The target is a SUI1 domain-containing protein from Stramenopiles.

Target sequence: MAVNDIQNLVSYDAFADAEDVSTSSGDKVHVRVQQRNGRKCLTTVQGLASDLDLRRILKAFKQNFSCNGAIRKHKKMGFIIQLSGDQRLNIKRFVVEEEICVPSQIVMHGF

Starting nanobody binder, numbered sequentially along the chain: EVQLVESGGGLVQTGDSLRLSCAASGSDISNYDLAWFRQAPGKQRELVARVDSDGTTEYADFAKVRFTISRDTAKQTVYLQMSSLRPEDTAVYYCAVIKGYRIYWGQGTQVTVSS

All structures and binding outcomes here are computed predictions, not measurements.

Problem: The binder's Asp52 and Glu58, in CDR2, both form salt bridges with the target's helical Arg55. Is D52N with E58V positive, negative or null for predicted affinity?

Solution: Strongly negative. Neither new residue keeps a steady contact, and the binder's Asp33 also loses its bridge to Arg55. Stripping this arginine of its acidic partners probably explains the drop, though neither substitution is isolated.

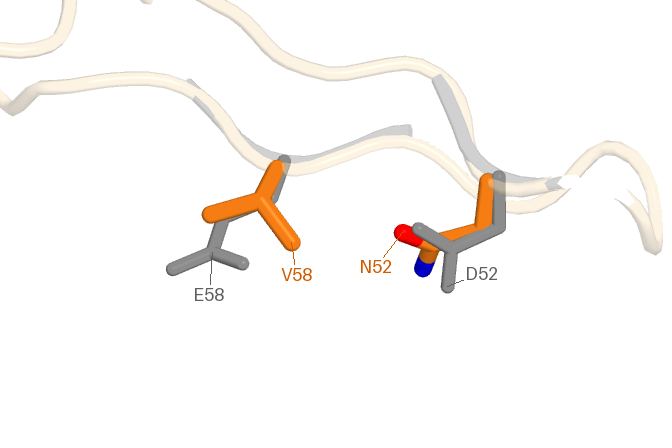
E58V and D52N, with the old binder laid onto the new pose, appear with old side chains gray and new ones orange, while target residues, blue in close-ups, are too distant to draw. The close-ups each come from a single predicted structure, whose polar contacts are dashed; the text follows the consensus of the predictions, so the two can differ.

Problem: The binder's Arg102, in CDR3, bridges to the target's loop residue Asp51, rests against Leu52 and hydrogen-bonds to the backbone of Glu99 and Ile100. Is the predicted binding worse after R102G?

Solution: Yes, it is worse. Glycine only grazes Asp51 and Leu52, apparently lacking the reach and charge to link the target's two loops.

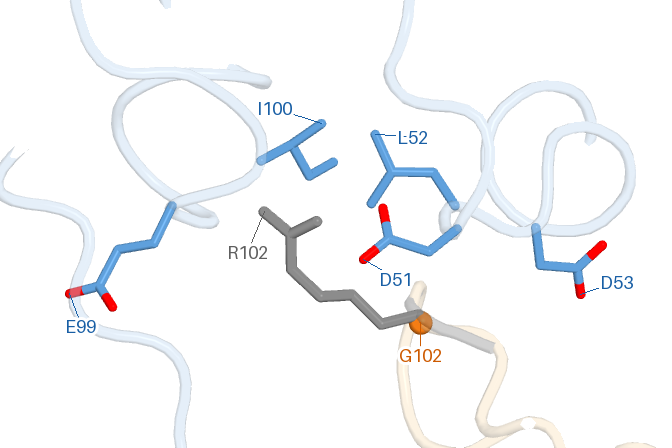
R102G is shown with target Asp51, Leu52, Glu99 and Ile100.

Problem: The binder's Tyr101, in CDR3, lies against target Arg56, Ile57, Ala60, Phe94, Glu98 and Ile100, and pairs backbones with Asp53. If Y101F is combined with R102T, replacing the partner of target Asp51, is the design predicted to bind less well than the best so far?

Solution: Yes, less well. Phenylalanine keeps the tyrosine's contacts, but threonine scarcely reaches Asp51 and Leu52. The lost arginine is the likelier cause, though the two changes come together.

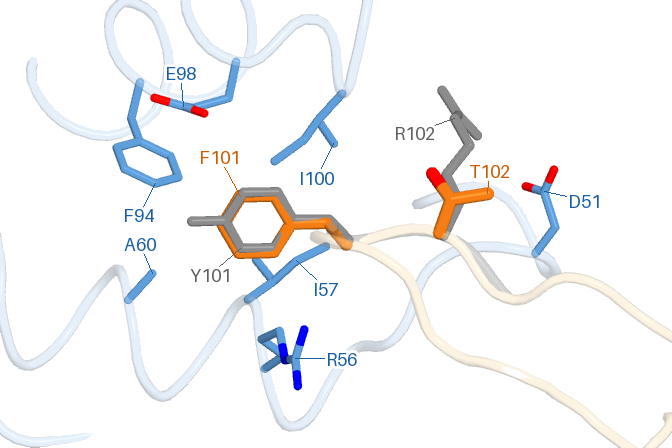
Y101F and R102T are shown with target Asp51, Arg56, Phe94 and their neighbors.

Problem: The binder's Lys99, in CDR3, only brushes the target's Arg56. Which word fits predicted binding after K99I, stronger or weaker?

Solution: Stronger, and this becomes the best design so far. Ile99 makes no steady target contact, so contacts do not explain the gain. Removing a positive charge near Arg56 may help, or isoleucine may steady the loop.

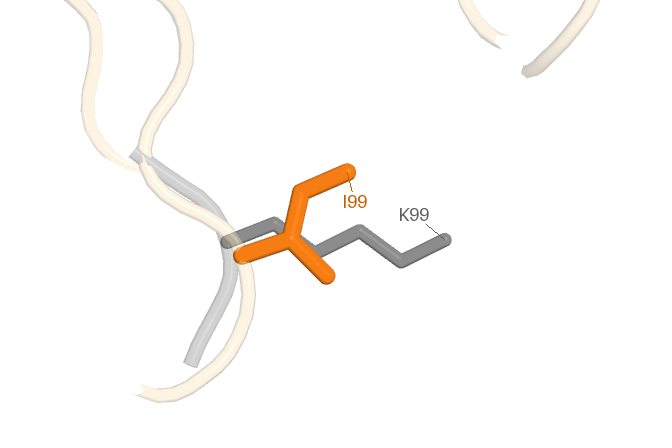
K99I is shown with no target residue close enough to draw.

Problem: The binder's Tyr101 occupies the largely nonpolar patch around target Ile57, Ala60 and Phe94. Is Y101R a predicted upgrade?

Solution: No, a large downgrade. No reliable pose emerges, so there are no new contacts to read. A charge is probably costly to bury here, even with the target's Glu98 nearby.

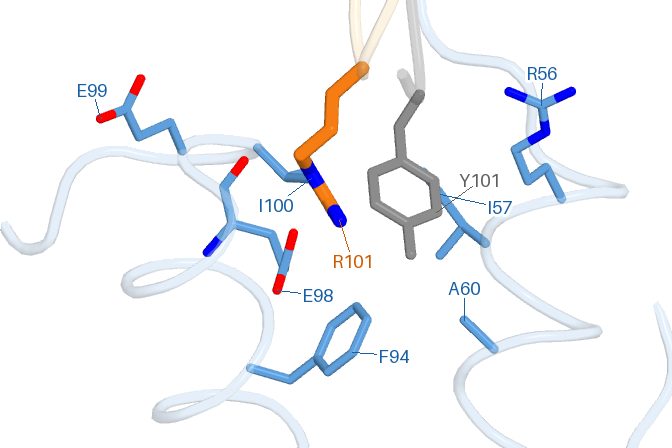
Y101R, laid onto the earlier pose, is shown with target Arg56, Ile57, Phe94 and Glu98.

Problem: The binder's Tyr101 also touches the target's positively charged Arg56. If the best design so far acquires Y101D, which way does predicted binding move?

Solution: Sharply downward, with no trustworthy pose. Aspartate is short as well as charged, and the patch seems to welcome neither sign of charge.

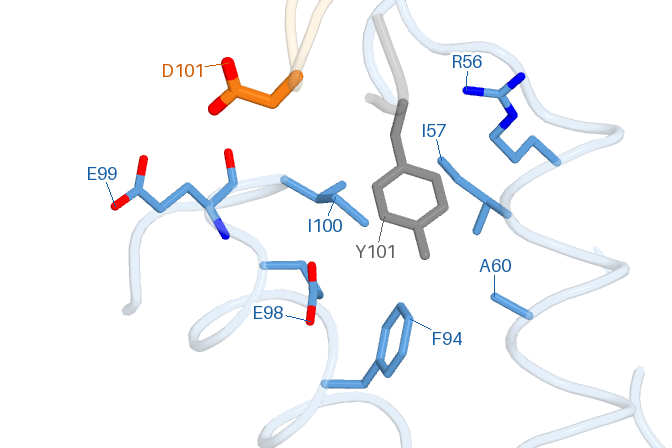
Y101D, laid onto the earlier pose, is shown with target Arg56, Ile57, Phe94 and Glu98.

Problem: The binder's Asp52 bridges to target Arg55, and its Gly100, in CDR3, makes a backbone hydrogen bond to target Arg56. How does D52N with G100Q rate for predicted affinity?

Solution: Negative. Gln100 keeps the backbone bond, but Asn52 has no steady contact, and the binder's Arg50 stops leaning on Arg55. The missing charge is the likely cause, although glutamine may contribute.

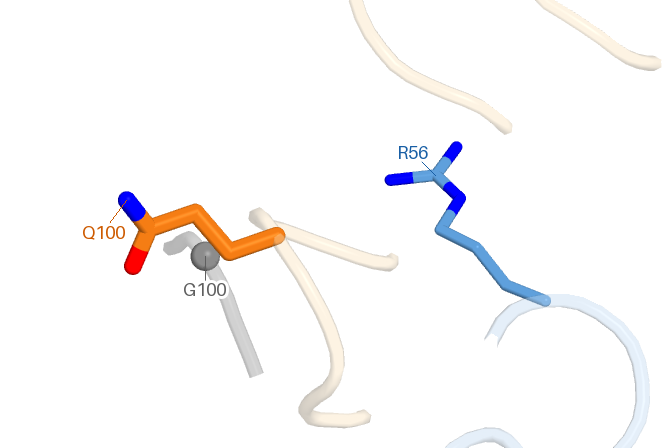
G100Q is shown with target Arg56.

Problem: The binder's Arg102 pairs with target Asp51, touches Leu52 and bonds to the backbone of Ile100. Does R102L make a worse predicted binder than the best design so far?

Solution: Yes, it does. Leucine sits against Asp51 and Leu52 but offers neither salt bridge nor hydrogen bond. Nonpolar contact alone seems not to replace the arginine's charged tip.

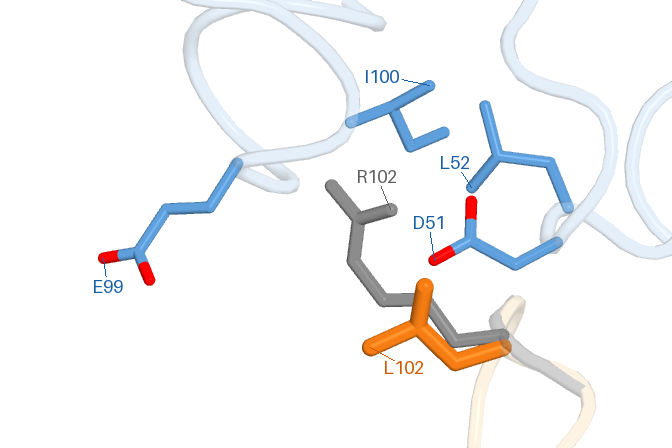
R102L is shown with target Asp51, Leu52, Glu99 and Ile100.

Problem: The binder's Asp33, in CDR1, bridges to target Arg55 and Arg56. Its Arg50, in CDR2, lies near both and bridges to target Asp53. Is the design with D33N and R50W expected to bind less well?

Solution: Yes, far less well. Asn33 only skims Arg56, Trp50 merely rests on Arg55, and the binder's Asp52 loses its bridge too. The pair appears to dismantle a network of complementary charges.

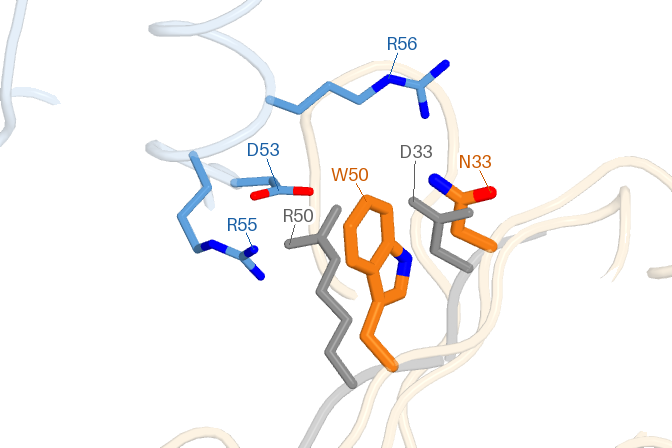
D33N and R50W are shown with target Asp53, Arg55 and Arg56.

Problem: The binder's Thr56, in CDR2, has no steady target contact, while its Tyr101 covers the patch around target Ile57. With T56V and Y101D, is predicted binding stronger or weaker?

Solution: Much weaker, and no dependable pose is found. Y101D does this alone, so we learn little about T56V.

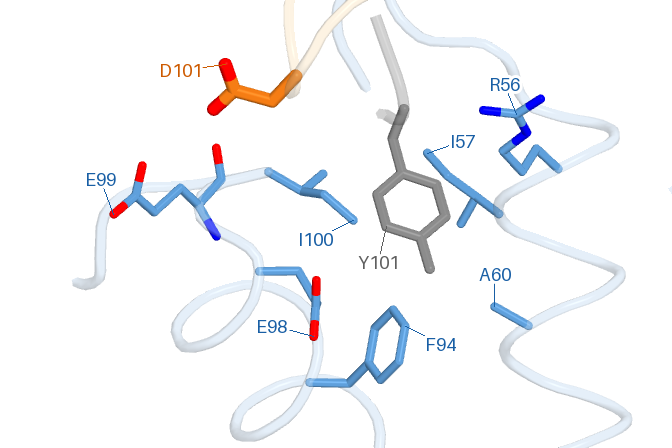
Y101D, laid onto the earlier pose, is shown with target Arg56, Ile57, Ala60 and Phe94.

Problem: The binder's Asp33 pairs with both target Arg55 and Arg56. Does the prediction make D33P an upgrade?

Solution: No, a steep downgrade. Proline touches Arg56 but cannot offset its charge, and the bridge from binder Asp52 to Arg55 also disappears. Both the lost acid and a constrained backbone could matter.

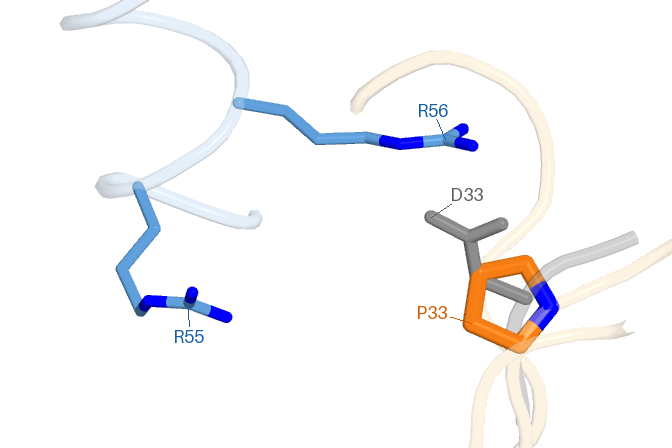
D33P is shown with target Arg55 and Arg56.

Problem: The binder's Tyr101 combines side-chain packing with a backbone bond to target Asp53. Where would Y101P send predicted binding?

Solution: Far downward. The backbone bond survives, but the packing shrinks to target Ile57 and Ile100. Proline's small ring probably leaves too much of the patch uncovered.

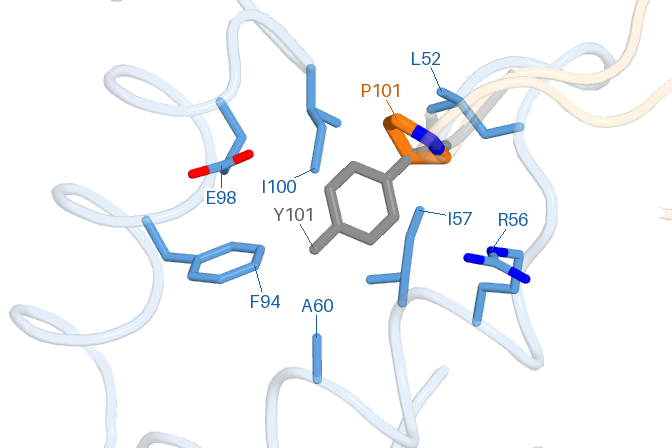
Y101P is shown with target Ile57, Phe94, Ile100 and their neighbors.

Problem: The ring of binder Tyr101 reaches from target Ile57 across to Phe94 and Glu98. Would you rate Y101A positive, negative or null for predicted affinity?

Solution: Strongly negative. Alanine retains the backbone bond to target Asp53 but packs only against Ile57, suggesting that the backbone bond cannot make up for lost bulk.

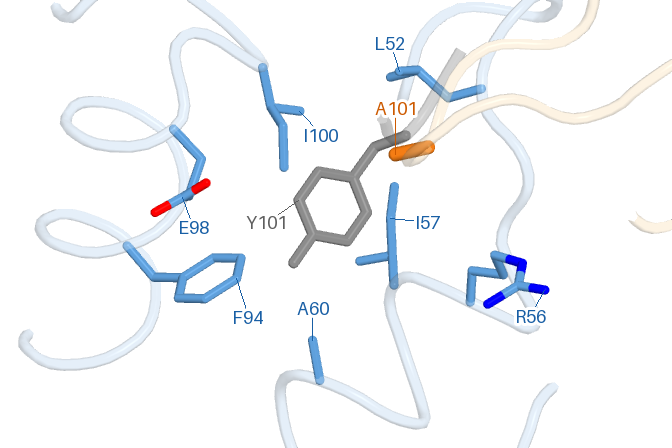
Y101A is shown with target Ile57, Ala60, Phe94 and their neighbors.

Problem: The binder's Tyr101 meets target Ile57, Ala60, Phe94 and Ile100 with an aromatic side chain. Is the design a worse predicted binder after Y101L?

Solution: No, it is about the same, and Tyr101 stays. Leucine keeps all the tyrosine's partners except Ala60. Elsewhere, binder Ile98 gains contact with target Arg56, while binder Arg102 loses its bond to target Ile100. Sufficient nonpolar reach seems to matter more than aromaticity.

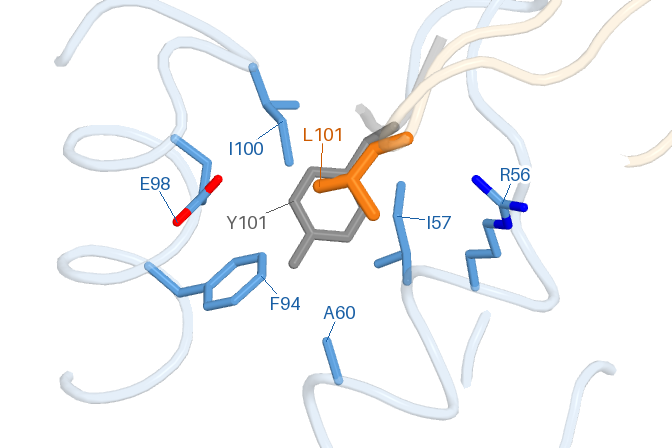
Y101L is shown with target Arg56, Ile57, Ala60, Phe94, Glu98 and Ile100.

Problem: Near Tyr101 and its patch, the binder's Ile103 pairs backbones with target Asp51 and lies along Asp51, Leu52 and Asp53. With Y101W and I103F, is the design predicted to bind less well than the best so far?

Solution: No, it binds better in the prediction, and both substitutions are carried forward. Trp101 keeps the tyrosine's contacts and adds a hydrogen bond to target Glu98. Phe103 keeps the backbone pairing and packs against Leu52 and Asp53, while binder Ile98 gains contact with target Arg56. The larger rings may fit more snugly, but neither can be credited alone.

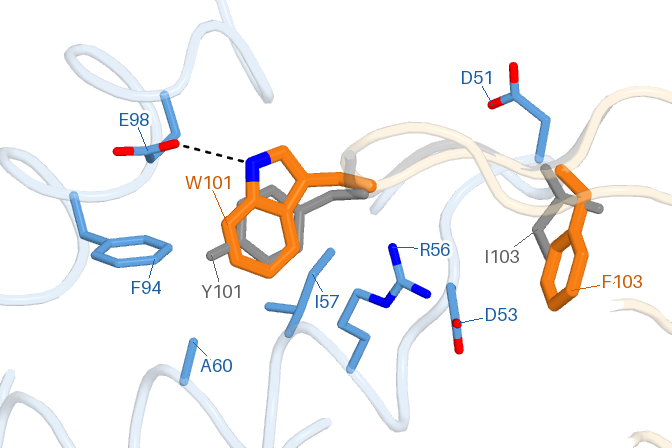
Y101W and I103F are shown with target Asp51, Asp53, Phe94, Glu98 and their neighbors.

Problem: The binder's Arg50 bridges to target Asp53, and its Ile98, in CDR3, touches Asp53 and Arg56. Do R50W and I98V together make predicted binding stronger or weaker?

Solution: Much weaker. Trp50 hardly meets Asp53 or Arg55, and Val98 keeps only Asp53. The binder's Asp52 bridge and Arg102 hydrogen bond also go. Both designs containing R50W fare badly, which points to the lost salt bridge, but neither isolates it.

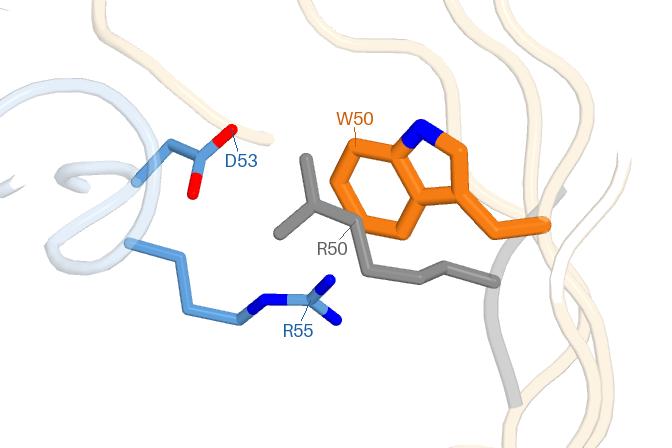
R50W is shown with target Asp53 and Arg55.

Problem: The binder's Trp101 covers the nonpolar patch and hydrogen-bonds to target Glu98. Is W101V expected to be an upgrade?

Solution: No, a major downgrade. Valine keeps the backbone bond but packs only against target Ile57 and Ile100. Though nonpolar like leucine, it seems too short to span the patch.

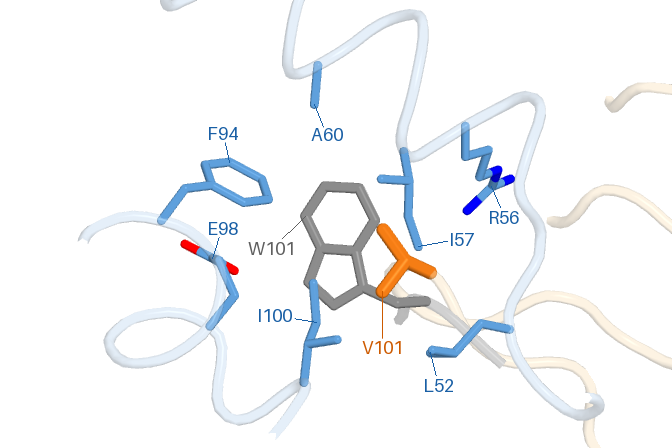
W101V is shown with target Ile57, Phe94, Glu98, Ile100 and their neighbors.

Problem: The binder's Asp52 is paired with target Arg55. Suppose the best design so far takes on D52Q: which way does predicted binding go?

Solution: Downward. Glutamine makes only glancing contact with Arg55, and a neutral amide is probably a poor stand-in for a carboxylate.

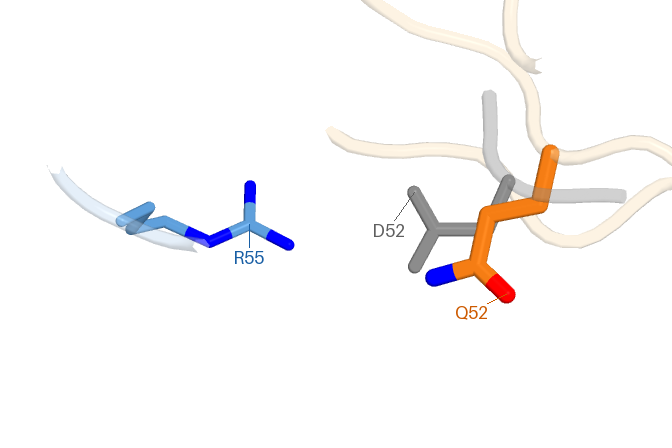
D52Q is shown with target Arg55.

Problem: Consider D52F, which also replaces the binder aspartate bridging to target Arg55. Is it positive, negative or null for predicted affinity?

Solution: Negative. An aromatic ring can stack on arginine, but Phe52 finds no steady contact, and binder Arg50 loses its contact with Arg55. Every replacement tried here suggests that the negative charge matters.

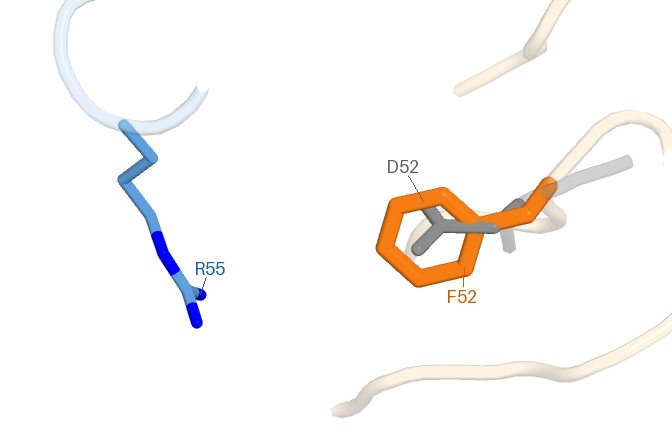
D52F is shown with target Arg55.

The best design overall carries K99I, Y101W and I103F. It has a confidently modelled interface and is predicted to bind far better than the starting nanobody.

Final sequence: EVQLVESGGGLVQTGDSLRLSCAASGSDISNYDLAWFRQAPGKQRELVARVDSDGTTEYADFAKVRFTISRDTAKQTVYLQMSSLRPEDTAVYYCAVIIGWRFYWGQGTQVTVSS

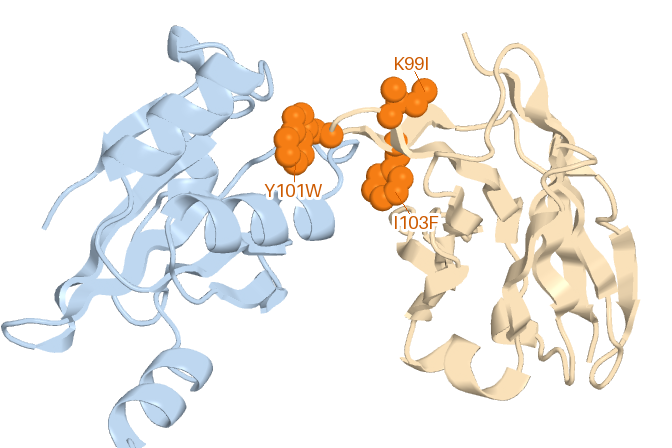
The final complex has the target in pale blue, the binder in pale orange and the changed side chains as orange spheres.

The predictions favor a large, uncharged side chain at binder position 101, covering the target's Ile57, Ala60, Phe94 and Ile100. Tyrosine and leucine both serve, and the best design combines tryptophan there with Phe103, whose backbone pairs with target Asp51. They also favor isoleucine over lysine at binder position 99, although it makes no steady contact.

Around that core, the predictions favor matched charges: binder Asp33, Asp52 and Glu58 facing target Arg55 and Arg56, binder Arg50 facing target Asp53, and binder Arg102 facing target Asp51. The evidence is most direct for positions 33, 52 and 102, which are each changed alone. What they disfavor is neutralizing these partners, or placing a small or charged side chain at position 101.